Mutational variants of a minibinder against NrdI

The target was the NrdI protein: MKIVYFSLTGQTRRFVKKLDLDSYEVTETNPFYRIEEDYVVVAPTYDIEVTELINDFIEYSDNQMHLKGVAGGGNLNFANLFVFTAKDLAKKYNVPMLFAFEFSGTDLDVINFKKEVDKLEHNKNS

The starting minibinder was: SEEEYRRKAERFKRSGNPYLREIGEQMEHYLELLAKNDERSIRIAVDDIRRLIRAGDFDSAFVVVELLEIKGKDPEDVEKLEDEIDQGINEAR

In silico complex, binder last:
């Protein structure tokens, strides 16, 4: 399972670095990359421009068929907007919302996220 | 790049989200502070990162660390600052 992410302020990049999993960072210059393996998306919670880049990646070529879930990073000070971007992506592409964390995540967040990814791989094979 | 960082700050300042506008203002402030990239301005920025961590403003701490990295701060030192933010997040939880 590959981790595809977008990082706005470096926080998501730091979280993904701590996972120590195979990953791909979507940036303004590289959203049009064909992925050939199953993946989950990790997205920050900010504004529509972030959503557009992530949409471009998912909808490029046949990338959508490999998308298995979405996770969100945010800030609880956003209250009812917490992880809104990830929730919208999960709804739009009909995939599970796997996990939510604040900032670059705690050590426990890293452990629990890896457990959620393992569940997805197990369910797919079952 | 610094140019990419500046465009991001300008985009945040125009956001309908007041929290993003505040982050954009902070990014612009540190762009001005670190314009000379001299030892004194770097020390001030590092002190600010630690103050922001103590205040629980981890979003702001990260944007300052990102700018220091762009401005050429030693990768080992950048990693240590990121570790300090991680420790602050773990302690706040």
């Amino acid at each position: 399972m590959k981790i595809v992410y977008f990082s706005l302020t470096g926080q998501t990049r730091r979280f993904v670095k701590k996972l120590d999993l195979d990953s791909y960072e979507v940036t303004e210059t590289n959203p049009f990359y064909r992925i050939e393996e199953d993946y989950v998306v990790v997205a920050p919670t900010y504004d529509i421009e972030v959503t557009e880049l992530i949409n471009d990646f998912i909808e490029y070529s046949d990338n959508q068929m490999h998308l298995k879930g979405v996770a969100g990073g945010g800030n609880l000070n956003f209250a009812n907007l917490f992880v809104f971007t990830a929730k919208d992506l999960a709804k739009k592409y009909n995939v599970p919302m796997l996990f939510a964390f604040e900032f670059s995540g705690t050590d426990l967040d890293v452990i629990n996220f890896k457990k959620e990814v393992d569940k997805l791989e197990h369910n797919k094979n079952s | 790049s610094e140019e990419e960082y500046r465009r991001k700050a300008e985009r945040f300042k125009r956001s309908g989200n007041p929290y993003l506008r505040e982050i954009g203002e902070q990014m612009e402030h540190y762009l001005e502070l670190l314009a000379k990239n001299d030892e004194r301005s770097i020390r001030i920025a590092v002190d600010d990162i630690r103050r922001l961590i103590r205040a629980g403003d981890f979003d702001s701490a990260f944007v300052v660390v990102e700018l220091l990295e762009i401005k050429g701060k030693d990768p080992e030192d950048v990693e240590k600052l990121e570790d300090e933010i991680d420790q602050g997040i773990n302690e706040a939880r």

All structures and binding effects described here were predicted computationally, and none was measured.

The first variant changed binder phenylalanine 58 to glutamine. Phe58, in helix 4, had rested against target Phe103. Under this mutation, predicted binding was worse, and the starting design remained the baseline. The complex could not be modelled reliably; a polar amide was probably a poor substitute for ring-to-ring contact.

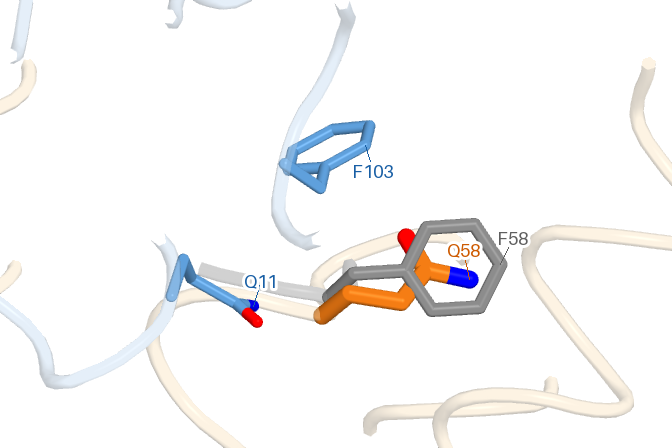
Phenylalanine 58 to glutamine beside target Gln11 and Phe103, with the old side chain gray, the new one orange and target residues blue. The close-ups each come from a single predicted structure, whose polar contacts are dashed; some don't hold up in repeat predictions, and the text doesn't count them.

The next variant combined tyrosine 19 to lysine with aspartate 86 to glutamate. Tyr19, in helix 2, had hydrogen-bonded to target Asn75 and touched Phe78. Asp86, in helix 5, had formed salt bridges with target Arg14 and Lys18 and a hydrogen bond to Ser104. What happened to predicted binding was that it went down. No dependable arrangement emerged, and the mutations' effects could not be separated.

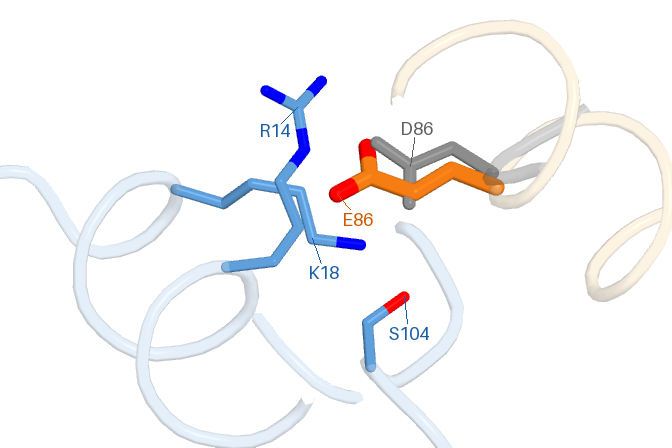
Aspartate 86 to glutamate, overlaid on the earlier pose, with target Arg14, Lys18 and Ser104.

Glutamate 66 to aspartate shortened a helix 4 residue that had only grazed target Thr9. It left the design an about equally good predicted binder and was not kept. Asp66 made faint contact with target Leu8, Thr9 and Arg13, suggesting a peripheral position.

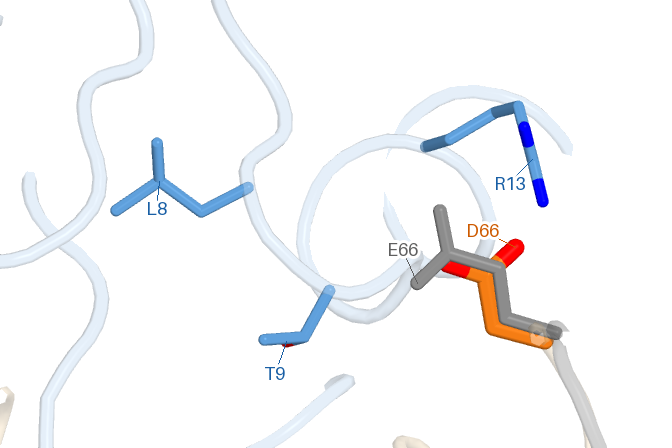
Glutamate 66 to aspartate near target Leu8, Thr9 and Arg13.

Arginine 93 to lysine altered the binder's terminal residue, which had paired with target Glu102 and touched Thr106. Under this mutation, modelled binding was essentially unaffected, and the baseline stood. Lys93 retained both contacts, so either positive side chain apparently served.

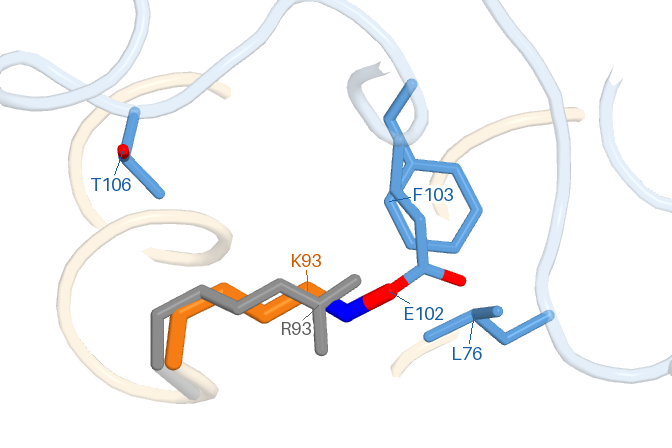
Arginine 93 to lysine with target Leu76, Glu102, Phe103 and Thr106.

Tyrosine 19 to isoleucine was paired with glutamate 82 to tryptophan. Tyr19 had contacted target Asn75 and Phe78, while Glu82, in helix 5, had lain along target Arg14 in a salt bridge. Predicted binding stayed about where it was, and neither mutation was kept. Ile19 still touched Phe78 but lost the hydrogen bond. Trp82 rested against Arg14, where a broad ring might have compensated for the missing charge.

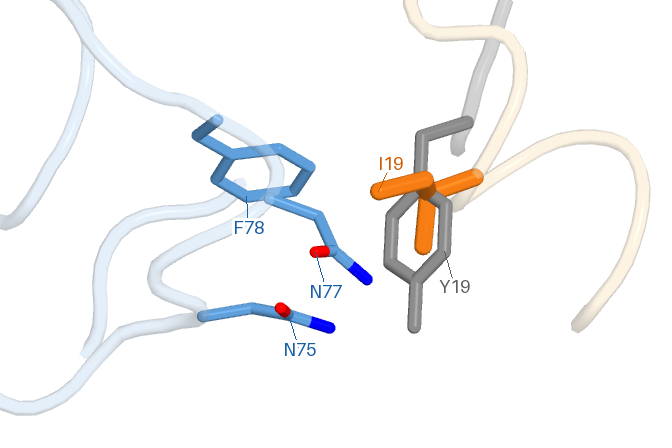
Tyrosine 19 to isoleucine with target Asn75, Asn77 and Phe78.

Aspartate 86 to glutamine removed the charge that had engaged target Arg14 and Lys18. This left the design a much weaker predicted binder. Its placement became uncertain, plausibly because a neutral amide cannot form those salt bridges.

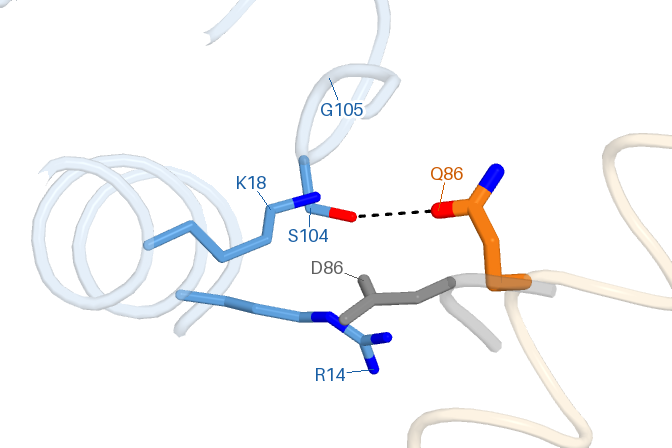
Aspartate 86 to glutamine with target Arg14, Lys18, Ser104 and Gly105.

Glutamate 79 to lysine and aspartate 83 to histidine were made together in helix 5. Both acids had paired with target Arg14, and Glu79 also with target Lys17. Under these mutations, computed binding was worse. The model found no trustworthy complex. Removing negative charge and adding a lysine opposite this positive patch was the likely cause, though neither mutation was isolated.

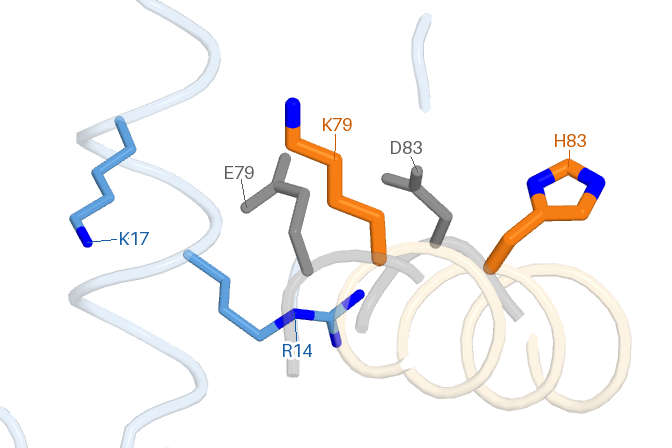
Glutamate 79 to lysine and aspartate 83 to histidine with target Arg14 and Lys17.

Glutamate 66 to proline came with aspartate 86 to serine. Glu66 had brushed target Thr9, and Asp86 had held target Arg14, Lys18 and Ser104. Predicted binding fell sharply, and the binding geometry was unresolved. Proline could have disturbed helix 4, and serine lacked the charge for salt bridges; either or both might have been responsible.

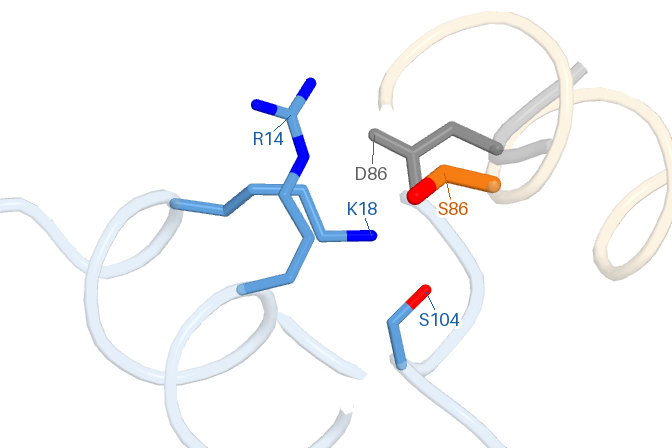
Aspartate 86 to serine, overlaid on the earlier pose, with target Arg14, Lys18 and Ser104.

Phenylalanine 12 to methionine replaced a helix 1 ring that had sat against target Leu8 and Thr9. It left the design a stronger predicted binder and became the baseline. Met12 touched only Leu8, but binder Arg7 gained a salt bridge to target Glu28 and binder Ser15 a hydrogen bond to target Asp47. Although binder Asp59 and Glu79 lost polar contacts, the flexible side chain may have let helix 1 settle more favorably.

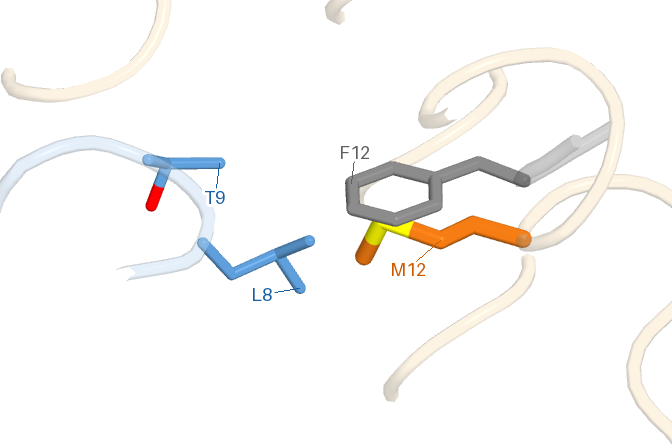
Phenylalanine 12 to methionine with target Leu8 and Thr9.

On that baseline, glutamate 82 to aspartate shortened an acid paired with target Arg14. Under this mutation, predicted binding was far worse. Asp82 kept the salt bridge, so the local contacts did not explain the drop. Binder Lys8 lost its hydrogen bond to the backbone of target Leu8, perhaps because the shorter reach shifted the binder.

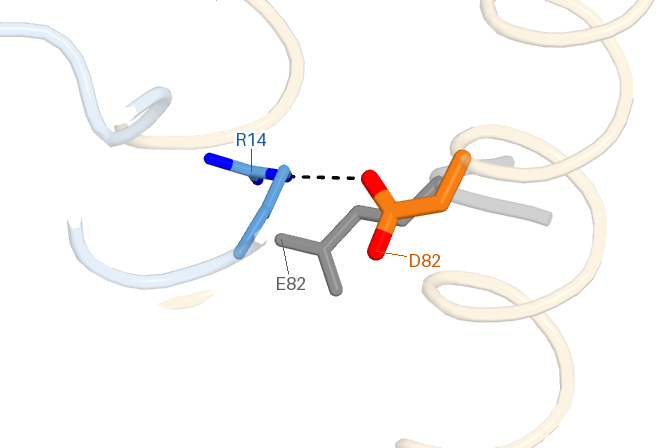
Glutamate 82 to aspartate with target Arg14.

Phenylalanine 62 to leucine altered a helix 4 residue that had lain against target Gln11, Arg14 and Ser104. Modelled binding went down steeply. Leu62 touched target Gly10 and Gln11 but no longer Arg14 or Ser104, suggesting that the broad ring filled this site better.

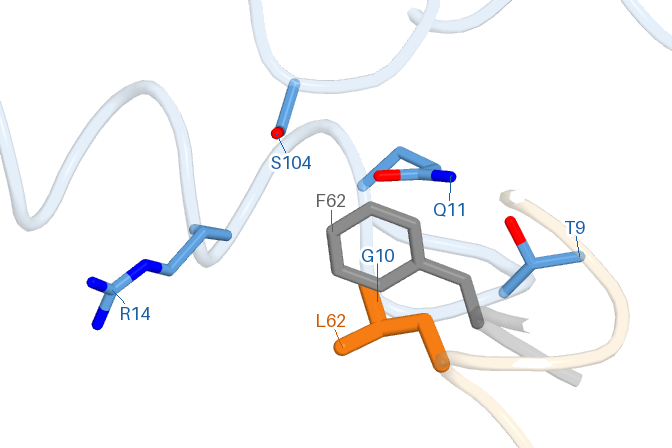
Phenylalanine 62 to leucine with target Thr9, Gly10, Gln11, Arg14 and Ser104.

Aspartate 86 to glutamate was then tried alone, lengthening the acid that had contacted target Arg14, Lys18 and Ser104. It left the design a much weaker predicted binder. Glu86 kept the salt bridges but lost the Ser104 hydrogen bond and the close packing against both basic residues. The extra length apparently fitted poorly in this background.

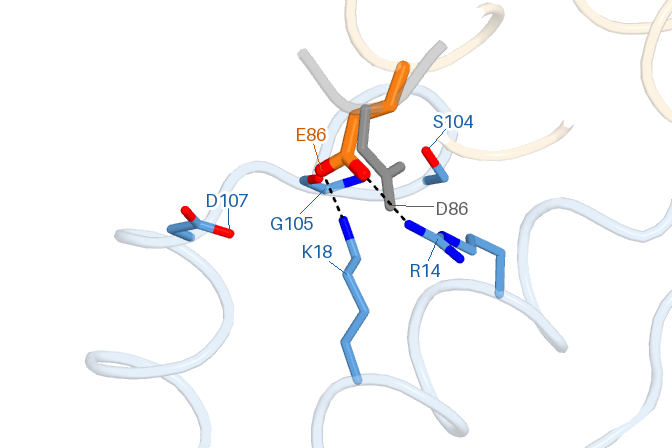
Aspartate 86 to glutamate with target Arg14, Lys18, Ser104, Gly105 and Asp107.

Aspartate 59 to histidine was combined with asparagine 90 to tyrosine. Asp59, in helix 4, had hydrogen-bonded to target Gln11 and Asn75 and touched Phe103. Asn90, in helix 5, had hydrogen-bonded to target Asp107 and touched Thr106. Under these mutations, predicted binding was far worse. No reliable complex formed in the model; either larger ring might have crowded a site suited to small polar groups.

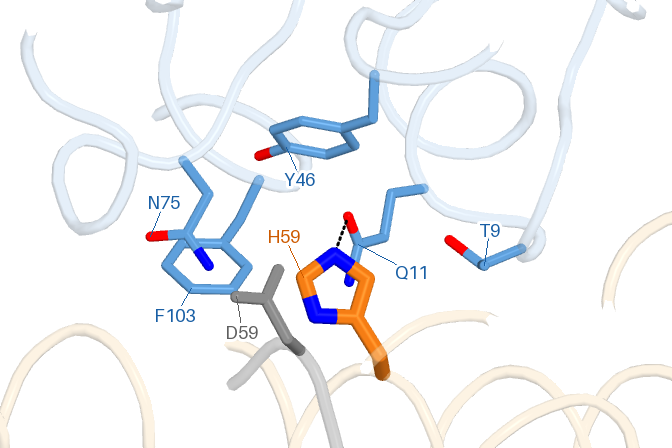
Aspartate 59 to histidine with target Thr9, Gln11, Tyr46, Asn75 and Phe103.

Leucine 20 to methionine was paired with aspartate 86 to glutamate. Leu20, in helix 2, had touched target Tyr46, and Asp86 had contacted target Arg14, Lys18 and Ser104. Predicted binding went up, and both mutations entered the baseline. Met20 reached target Phe78 and Phe84 as well as Tyr46. Glu86 kept its salt bridges, though near the like-charged target Asp107, and binder Lys8 found target Glu28 and the Val50 backbone. Since Glu86 alone had fared badly, the gain presumably depended on Met20, by itself or in combination.

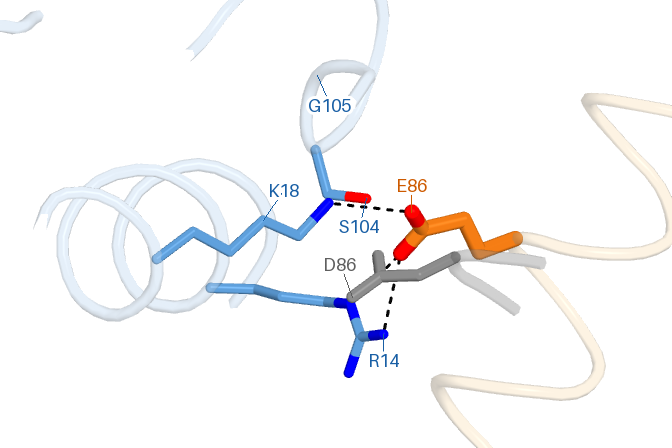
Aspartate 86 to glutamate with target Arg14, Lys18, Ser104 and Gly105.

Glutamate 82 to leucine removed an acid that had paired with target Arg14. It left the design a far weaker predicted binder, without a credible docked arrangement. Given that aspartate had also fared badly while tryptophan was tolerated alongside Ile19, reach toward Arg14 may have mattered here, and not simply charge.

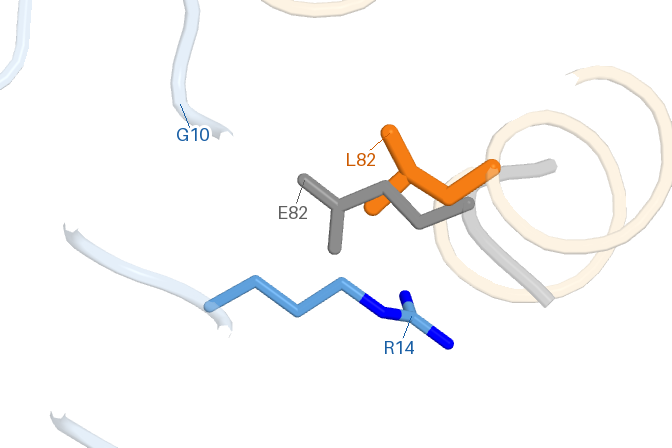
Glutamate 82 to leucine with target Gly10 and Arg14.

Glutamate 69 to lysine reversed the charge of a helix 4 residue that had scarcely reached target Arg13. Under this mutation, computed binding was better, and the variant became the baseline. Lys69 sat near the likewise positive Arg13, which did not explain the gain. The benefit may have been indirect: binder Glu86 now lay against target Arg14, hydrogen-bonded to Ser104 and was clear of Asp107.

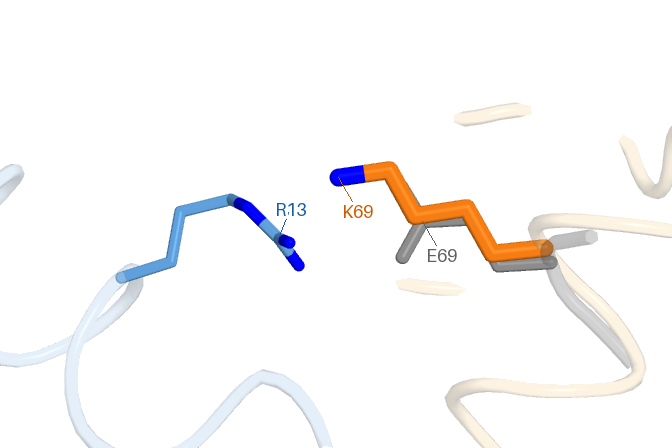
Glutamate 69 to lysine with target Arg13.

Phenylalanine 62 to arginine came with glutamate 82 to phenylalanine. In this baseline, Phe62 had touched target Gln11, and Glu82 had paired with target Arg14. Predicted binding dropped heavily, and the binder could not be placed with confidence. Adding a positive charge and removing a negative one near Arg14 was probably unfavorable, but each mutation's share was unknown.

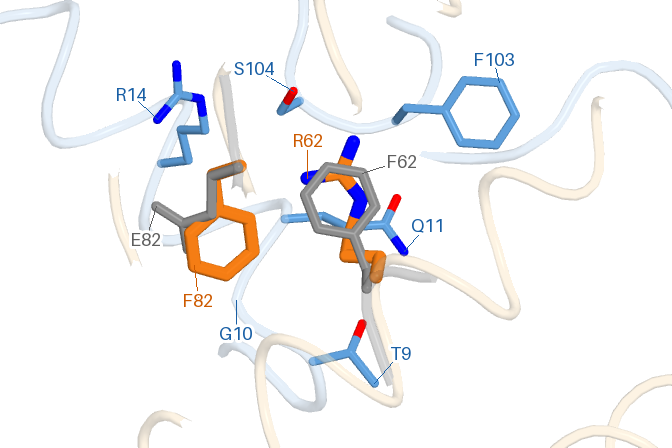
Phenylalanine 62 to arginine and glutamate 82 to phenylalanine, overlaid on the earlier pose, with target Thr9, Gly10, Gln11, Arg14, Phe103 and Ser104.

Arginine 7 to lysine was combined with methionine 20 to leucine, a reversion. Arg7, in helix 1, had paired with target Glu28, and Met20 had touched target Tyr46, Phe78 and Phe84. The pair left the design a stronger predicted binder, and both were kept. Lys7 made no persistent target contact, while Leu20 retained the aromatic neighbors, so methionine was evidently not needed to reach them. The contacts did not account for the improvement, and neither mutation could be credited alone.

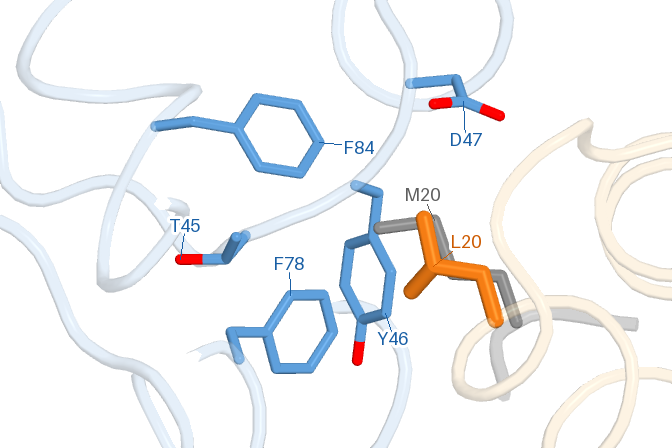
Methionine 20 to leucine with target Thr45, Tyr46, Asp47, Phe78 and Phe84.

This variant was the best overall, with a confidently modelled interface and far better predicted binding than the start. It carried arginine 7 to lysine, phenylalanine 12 to methionine, glutamate 69 to lysine and aspartate 86 to glutamate.

Its sequence was: SEEEYRKKAERMKRSGNPYLREIGEQMEHYLELLAKNDERSIRIAVDDIRRLIRAGDFDSAFVVVELLKIKGKDPEDVEKLEDEIEQGINEAR

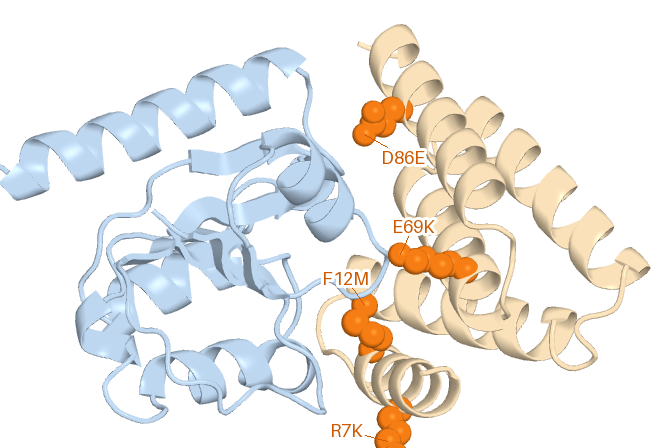
The final complex, with the target pale blue, the binder pale orange and side chains differing from the start as orange spheres.

Overall, the predictions favored acids at binder positions 82, 83 and 86, facing target Arg14 and Lys18. Glutamate was the safest choice at 82, while at 86 the preferred acid depended on the rest of the binder. They also favored phenylalanine at binder 58 and 62, against target Phe103 and Gln11, and methionine at binder 12, finally beside target Tyr46 and Val50. Leucine or methionine suited binder 20, among target Tyr46, Phe78 and Phe84. Binder Asp59 kept its hydrogen bonds to target Gln11 and Asn75, and binder Lys8 its acquired salt bridge to target Glu28, though neither was varied alone. Lysine was favored over glutamate at binder 69 for unclear reasons, and conservative changes at 66 and 93 mattered little. The predictions argued against neutralizing position 86, putting aspartate or leucine at 82, giving up the rings at 58 or 62, and trading helix 5 acids for basic residues opposite the target's positive patch.